# Fitting a minibinder to a polyketide beta-ketoacyl synthase

How does a small helical protein grip a surface where hydrophobic side chains, glycines and charged groups lie side by side? Nonpolar surface pays to be buried, but a charge is costly to strip of its water, and each side chain has to fit the space available. This is the problem posed by our target, a polyketide beta-ketoacyl synthase from Streptomyces.

The target sequence, which may be one domain of the protein: MTVGVVPDSPVRVGPLDHLLARTAVGVARVLAKRSPERICAILTRVRAGSRPATYAQAKRARDTVLTVSVRCCGKNACLPRSLAAVLLCRVRGVWPEWCAGVVAAPPFAGHAWIEAEGHMVDEFLDETTYKKLCRVPPAGGA

The starting minibinder, 90 residues long: GLSEEEKEELKREFKEVFEILEKKYGDTEETRDFLEEKEEKIKEYIDEGDKEKAARVLLEMVDFFEEKGFENPDELKKLFDLFWRFLIQQ

The two are predicted to dock like this:
């Protein structure tokens, strides 16, 4: 479980980016029905050939997902939100670190998020509060 | 929440993982006792539907294995998959 989120500010999304983001959200929702272990295996294959994302690239992808998808703004949408952001990054040739784990503070929810350049993208709790249990980092740079 | 059938299936899957953990890491009484205690607690919390206490058990297991130098064993990833079905899925 996660808290509901909105983008820091609405991103301007061109028609192609809108289409790509909606497609990424659709694929992410199907992928989100799998277990974290299965998701990690699939993402490891999908990341092949990508470069590490910068923080700005990861944040823009995440903000784009939140702008185009009301469903990804919900408090229980952390899994499809994080997956859509990673997939959108992949279409753009880059890869952030996809993470899943547990928030080690009440209510102790399962959570999924992305990181880039060693930093979580727009997560509101302190980094020591997140216990990372599955990760799919950029290829070769991990 | 989970149906009674889903709870029983989940408990069976946890039992299988704990059997593997005990076989693989249960060479000391301390570790065997720890694993037995946590398995019993997980079963109880699944029956009660207590997601918060179940998540605490997972965190305790991760901390214990890190302290013992068993960092990120494959079996903890399987436990996380099972917990995920309980903690985040409908």
């Amino acid at each position: 479980m996660t808290v509901g989120v909105v983008p820091d500010s609405p991103v301007r999304v061109g028609p192609l980016d809108h289409l790509l983001a909606r497609t990424a959200v659709g694929v992410a929702r199907v992928l989100a029905k799998r277990s974290p272990e299965r998701i990690c295996a699939i993402l490891t294959r999908v990341r092949a050939g990508s470069r590490p994302a910068t923080y700005a690239q990861a944040k823009r992808a995440r903000d784009t997902v939140l702008t185009v998808s009301v469903r990804c703004c919900g408090k229980n949408a952390c899994l499809p939100r994080s997956l859509a952001a990673v997939l959108l990054c992949r279409v753009r040739g880059v890869w952030p670190e996809w993470c899943a784990g547990v928030v080690a503070a009440p209510p102790f929810a399962g959570h999924a998020w992305i990181e880039a350049e060693g930093h979580m993208v727009d997560e509101f709790l302190d980094e020591t509060t997140y216990k990372k249990l599955c990760r799919v980092p950029p290829a070769g740079g991990a | 929440g989970l149906s009674e059938e889903e709870k029983e299936e989940l408990k069976r899957e946890f039992k299988e993982v704990f059997e593997i953990l005990e076989k693989k890491y249960g060479d000391t009484e301390e570790t065997r006792d720890f694993l037995e205690e946590k398995e019993e607690k997980i079963k109880e919390y699944i029956d009660e539907g207590d997601k918060e206490k179940a998540a605490r058990v997972l965190l305790e297991m991760v901390d214990f294995f890190e302290e013992k130098g068993f960092e990120n064993p494959d079996e903890l990833k399987k436990l996380f998959d099972l917990f995920w079905r309980f903690l985040i899925q409908q």

The binder's helix 3 lies against target V102, F108 and K131, while its helix 4 reaches target P36, L79 and the strands beside them. All structures and outcomes here are computed rather than measured, so they may be mistaken. Each trial modifies the running best, initially the starting design, and is compared with it.

## Trial 1: I88L

Binder I88, on helix 4, rests against target G110. Does I88L show enhanced predicted affinity?

No, it is comparable, and the running best stands. Leucine meets the same glycine, so rearranging a side chain of the same size seems to offer nothing new.

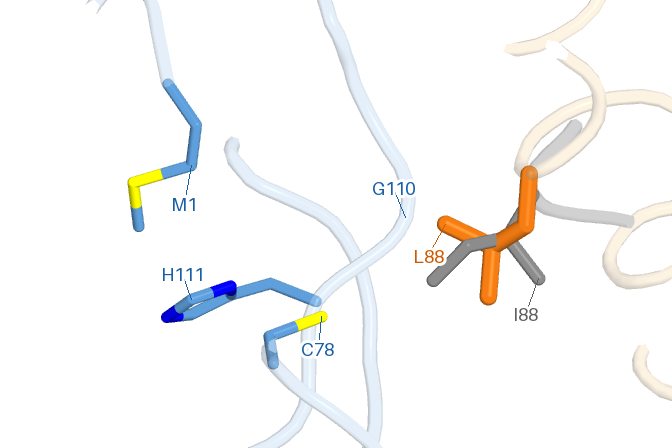
I88L beside target M1, C78, G110 and H111, with the old side chain gray, the new one orange and target residues blue. In every panel, a dashed line is a polar contact in that particular model; the text counts only contacts that most of the models share.

## Trial 2: E29K/K53G/R56Q

Binder E29 on helix 2 and K53 on helix 3 have no lasting target contact, while R56 on helix 3 touches target F108. Where does E29K/K53G/R56Q fall in the prediction: stronger binder, weaker binder, or no change?

No change, so it is set aside. Glutamine still touches target F108, suggesting that this contact does not need arginine's charge. The other two positions remain out of contact.

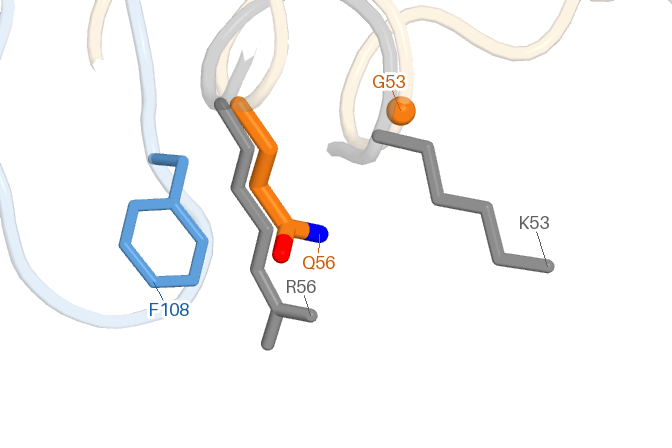
R56Q and K53G with target F108.

## Trial 3: E52L/F80W/D81P

Binder E52 on helix 3 touches target F108. On helix 4, F80 sits among target P36, A100, G101, L133 and C134, and D81 hydrogen-bonds to target S35 and the E37 backbone. Is E52L/F80W/D81P predicted to bind worse than the running best?

Yes, far worse, and the binder has no reliable placement. Tryptophan may be too bulky, and proline, lacking a backbone NH, may disrupt the helix, but their effects cannot be separated.

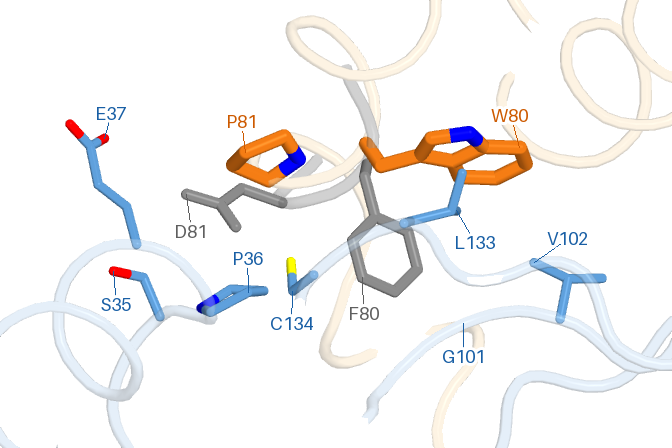
F80W and D81P with target S35, P36, E37, G101, V102, L133 and C134.

## Trial 4: V62W

Binder V62, on helix 3, lies against target K131 and L133. Would V62W make the binder better?

Probably not; predicted binding looks unchanged, and valine stays. The much larger tryptophan touches the same residues, which suggests room to spare but little to gain by filling it.

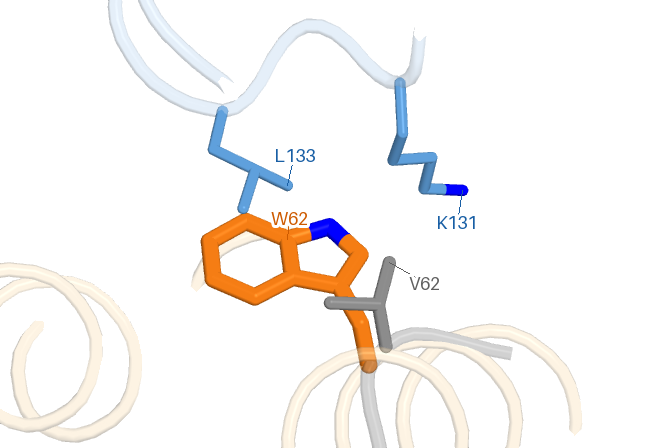
V62W with target K131 and L133.

## Trial 5: E52L/R56W/F80Y

Binder E52 and R56 both touch target F108, while F80 lies between target P36 and the strands. Does E52L/R56W/F80Y sacrifice predicted binding strength?

Yes, a great deal, and no dependable bound arrangement emerges. Tyrosine may push a hydroxyl into largely nonpolar surroundings. However, E52L also appears in trial 3, so neither it nor R56W can be cleared of blame.

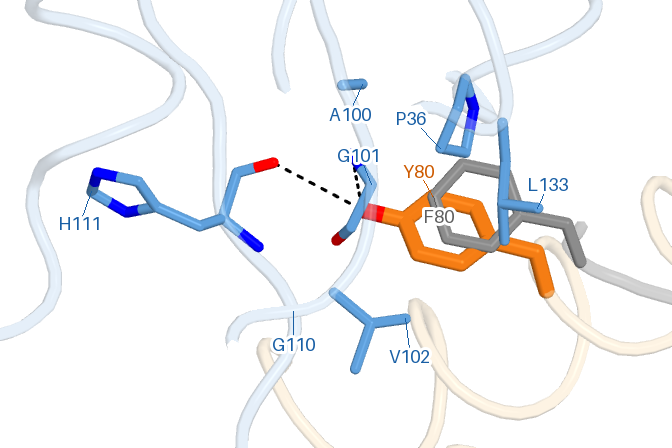
F80Y with target P36, A100, G101, V102, G110, H111 and L133.

## Trial 6: D81Q

Binder D81 hydrogen-bonds to target S35 and the E37 backbone, but holds its negative charge near that same glutamate's side chain. Does D81Q enhance the computed affinity?

No, it is comparable, and the substitution is not kept. Glutamine touches target E37 without the repulsion, but also without the old hydrogen bonds, so gain and loss may cancel. Nearby, binder I88 reaches target L79, while binder F80 leaves target P36.

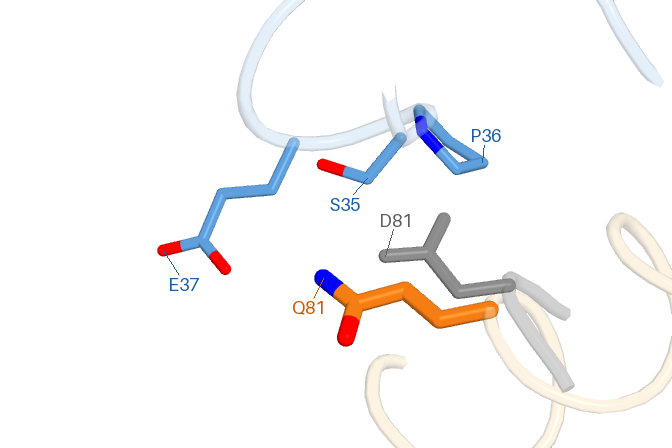
D81Q with target S35, P36 and E37.

## Trial 7: F80Y/I88Y

Binder F80 covers the patch around target A100 and L133, and binder I88 touches target G110. Is F80Y/I88Y predicted to be a stronger binder, a weaker one, or no different?

A weaker one, whose position on the target is uncertain. F80Y has now appeared in two losses, which fits a penalty for burying its hydroxyl, although I88Y may contribute.

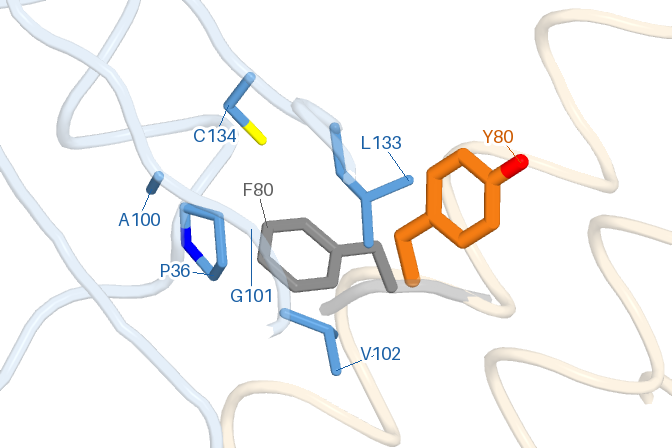
F80Y with target P36, A100, G101, V102, L133 and C134.

## Trial 8: D81F

Binder D81 still has its hydrogen bonds at target S35 and E37, along with the like-charge encounter. Is D81F worse at binding in the prediction?

No, it is better, and becomes the running best. The ring lies against target P36, E37, C40 and C134. Binder W84 trades target G110 and H111 for W98, and binder I88 gains target L79. Since glutamine removes the charge without benefit, the gain probably comes from covering nonpolar surface.

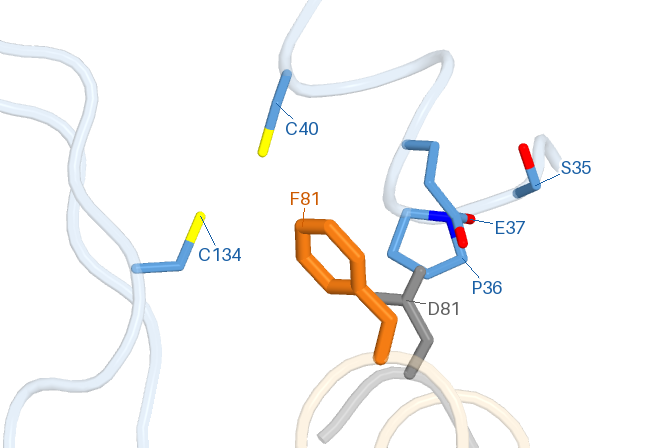
D81F with target S35, P36, E37, C40 and C134.

## Trial 9: I88F

Binder I88 now touches target L79 as well as G110. Would I88F improve the binder?

Probably, yes: predicted binding is far better, and I88F is carried forward. Phenylalanine keeps both partners and adds target C78 and H111. Glycine has no side chain to shield its backbone, so a flat ring can plausibly lie close to target G110 while reaching its neighbors. The gain comes even though binder Q89 loses hydrogen bonds to the backbone of target A32 and R34.

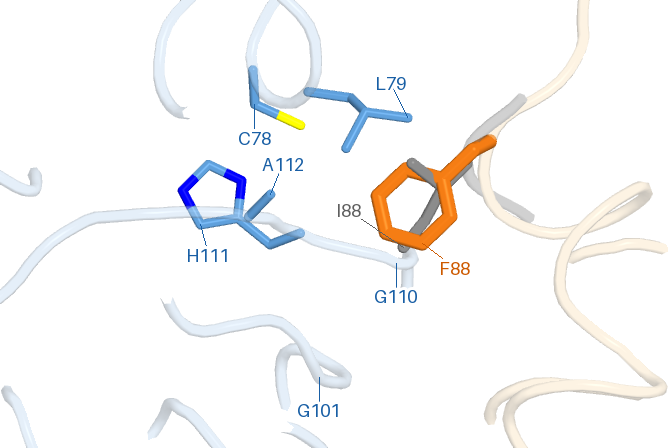
I88F with target C78, L79, G101, G110, H111 and A112.

## Trial 10: K51F/V62H/F80G

On helix 3, binder K51 has no persistent contact and V62 touches target L133. Binder F80 now covers target A100, G101, V102, L133 and C134. Does K51F/V62H/F80G give up modelled binding strength?

Yes, much of it, and the binder cannot be placed with confidence. Glycine removes the whole ring and tends to loosen helices, making it the likeliest cause among the three.

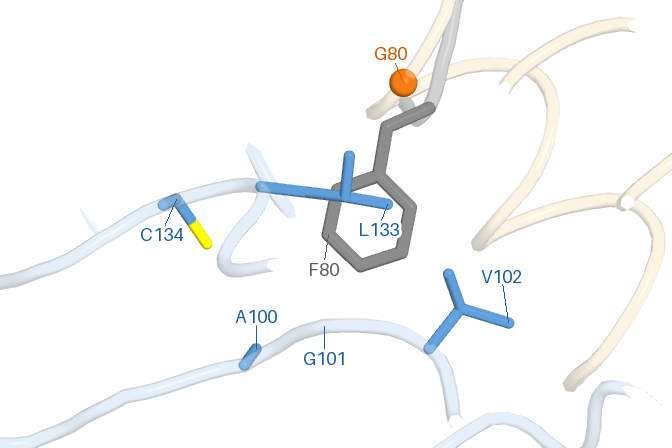
F80G with target A100, G101, V102, L133 and C134.

## Trial 11: F80I/F88L

Binder F80 spans the target's strands, and F88 meets target C78, L79, G110 and H111. Does F80I/F88L show enhanced predicted affinity?

No, it is greatly diminished. Isoleucine keeps only target L133, and leucine only target G110 and H111. Both are hydrophobic, so the loss suggests that reach and shape matter too, at one position or both.

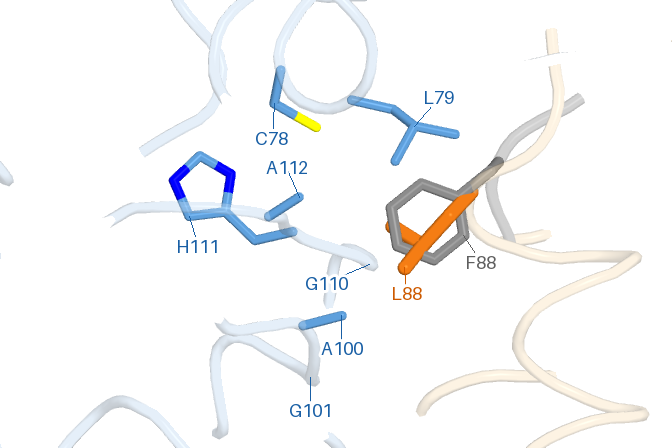
F88L with target C78, L79, A100, G101, G110, H111 and A112.

## Trial 12: E52R/F81W

Binder E52 touches target P107 and F108, and binder F81 touches target P36, E37 and C134. Which bin does the prediction give E52R/F81W: stronger, weaker, or unchanged?

Weaker, by a wide margin. Arginine retains only target P107, while tryptophan sits at target S35 and P36, away from E37 and C134. The larger ring may not fit where phenylalanine does, though the charge reversal could also be costly.

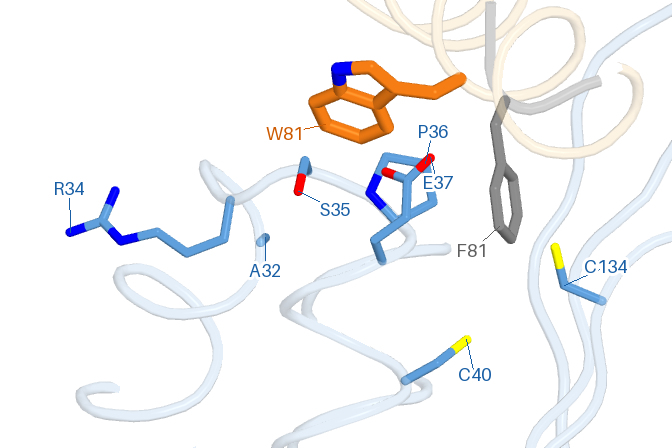
F81W with target A32, R34, S35, P36, E37, C40 and C134.

## Trial 13: L76I/F80Q

Binder L76, on helix 4, only grazes target L133, whereas F80 lies across the strand patch that includes it. Is L76I/F80Q expected to bind worse?

Yes, far worse, with no trustworthy pose to inspect. A polar amide is probably a poor replacement for a ring on this surface, and the branching of isoleucine near the backbone may also strain the helix.

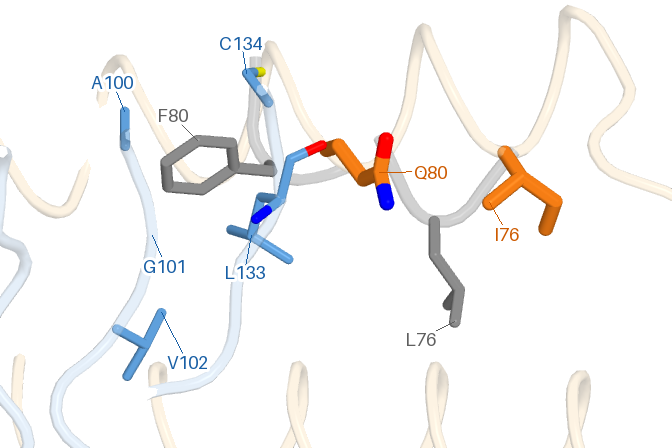
F80Q and L76I with target A100, G101, V102, L133 and C134.

## Trial 14: R56Q/L87F

Binder R56 leans on target F108, and L87, on helix 4, on target G110. Would R56Q/L87F make the binder better?

Probably, yes; predicted binding improves, and both join the running best. Each keeps its partner, while binder A55 gains target A109 and binder W84 gains target I39 and W98. R56Q belongs to a neutral set in trial 2, which hints that the new ring helps seat the helix, but neither substitution is tested alone.

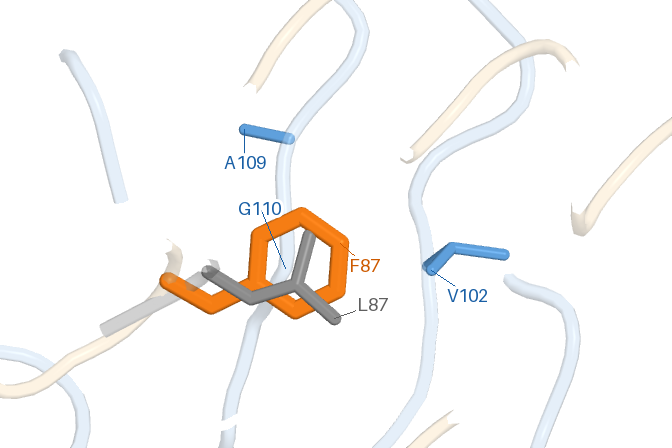
L87F with target V102, A109 and G110.

## Trial 15: K51S

Binder K51 now just brushes target F108. Does K51S sacrifice predicted strength?

No, strength is preserved, though without a gain the running best keeps lysine. Serine makes an equally marginal contact, as might be expected at the rim of an interface.

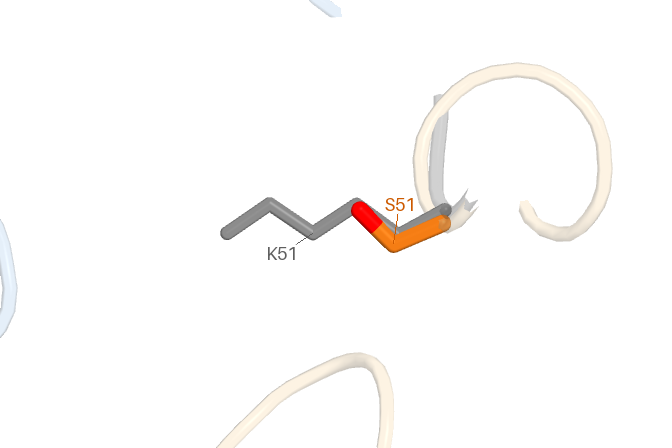
K51S, with no target residue close enough to draw.

## Trial 16: E22F/D27L/T28S

Binder E22 on helix 1, and D27 and T28 in the following loop, make no steady contact with the target. Does E22F/D27L/T28S enhance the modelled affinity?

No, it is comparable, and none is retained. The new residues also stay off the interface, so the added hydrophobic surface presumably has no target surface to cover.

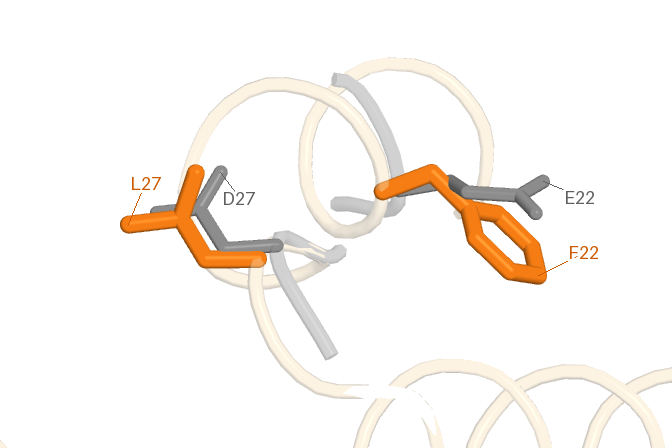
E22F and D27L, with no target residue near enough to show.

## Trial 17: L2F/D27L

Binder L2 and D27 both lie in loops without a regular target partner. Does the prediction class L2F/D27L as stronger, weaker, or unchanged?

Weaker. Neither new residue engages the target. Elsewhere, binder A55 loses target A109 and binder E66 gains a salt bridge to target K131, among other shifts, but these mixed changes do not explain the result.

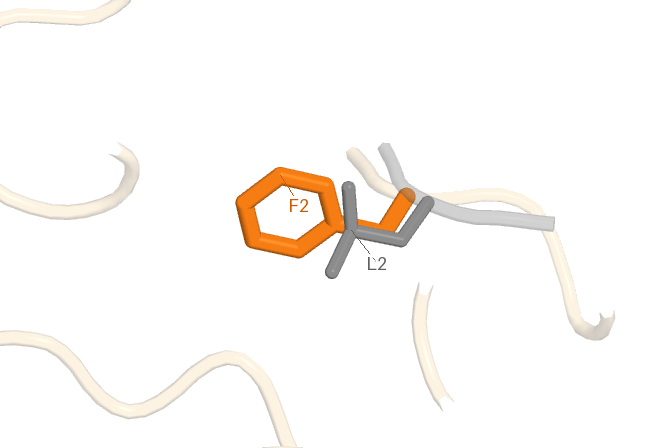
L2F, with no target residue within drawing distance.

## Trial 18: E36K/L59V/E60N

Binder L59, on helix 3, touches target V102, V103, A104, F108 and K131. Binder E36 on helix 2 and E60 on helix 3 have no stable contacts there. Is E36K/L59V/E60N predicted to bind worse?

No, it is better, and all three are carried forward. Valine touches only target V102 and A104, and the other two remain out of contact. The salt bridge from binder E66 to target K131 returns, but it also does so in the losing trial 17. A smaller side chain might let helix 3 settle, yet the contacts leave the cause unclear.

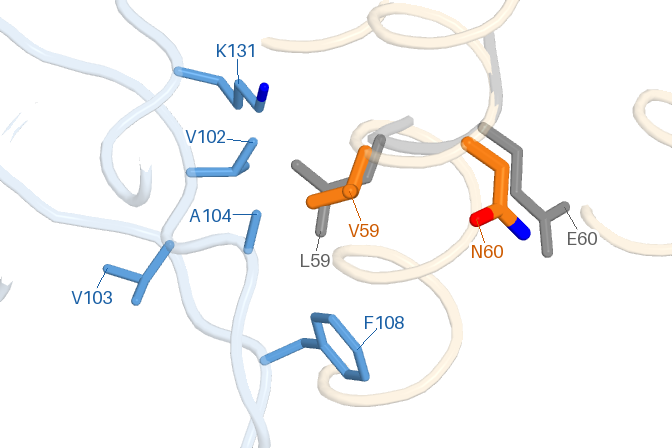
L59V and E60N with target V102, V103, A104, F108 and K131.

## Trial 19: L58V/L76F/F80M

Binder L58, on helix 3, touches target V102, binder L76 skims target L133, and binder F80 covers target A100, G101, V102 and L133. Would L58V/L76F/F80M improve the binder?

Probably not; predicted binding looks far worse, and the running best stands. Valine keeps its contact, but binder F76 finds no steady partner and methionine misses target V102. A flexible chain may replace a rigid ring poorly, though all three substitutions could share the cost.

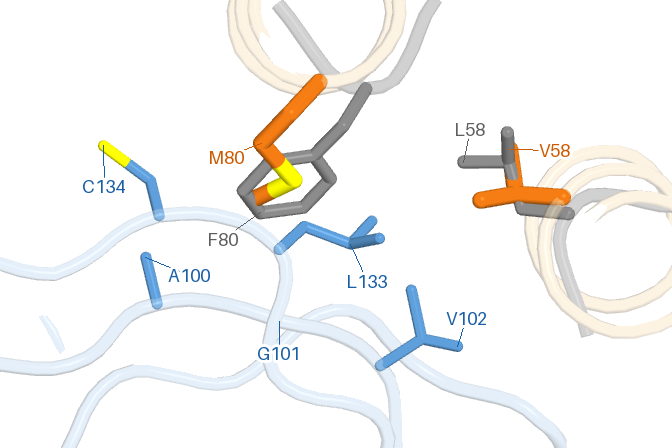
F80M and L58V with target A100, G101, V102, L133 and C134.

## What this target wants from a binder

The overall best design carries E36K/R56Q/L59V/E60N/D81F/L87F/I88F. It is predicted to bind far better than the start, with a confidently modelled interface.

Its sequence: GLSEEEKEELKREFKEVFEILEKKYGDTEETRDFLKEKEEKIKEYIDEGDKEKAAQVLVNMVDFFEEKGFENPDELKKLFFLFWRFFFQQ

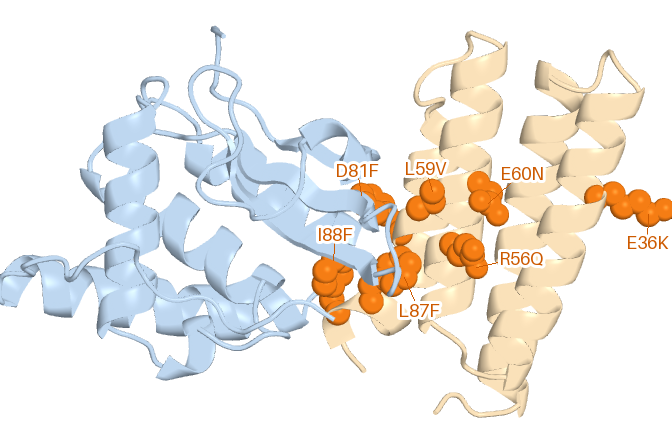
The whole final complex, with the target pale blue, the binder pale orange and side chains that differ from the start as orange spheres.

The predictions favor an aromatic face on binder helix 4. The clearest evidence, from single substitutions, supports phenylalanine at 81, against target P36, E37 and C134, and especially at 88, against target C78, L79, G110 and H111. Binder F87, over target V102 and G110, is favored only as part of a pair. Binder W84 lies among target P36, I39, L79, W98 and A100, but is never varied. Binder F80 appears worth keeping: every variant replacing it fares worse, though each also carries other substitutions.

On helix 3, the favored design sets compact nonpolar residues, A55, L58 and V59, against target V102, A104, F108 and A109, while binder D63 and E66 form salt bridges with target K131. Binder positions 51, 56 and 62 each tolerate a quite different side chain.

The predictions argue against trading the helix 4 phenylalanines for polar, aliphatic or bulkier residues, and, more tentatively, against proline or glycine in that helix or replacing binder E52. They offer no reward for hydrophobic side chains added away from the interface.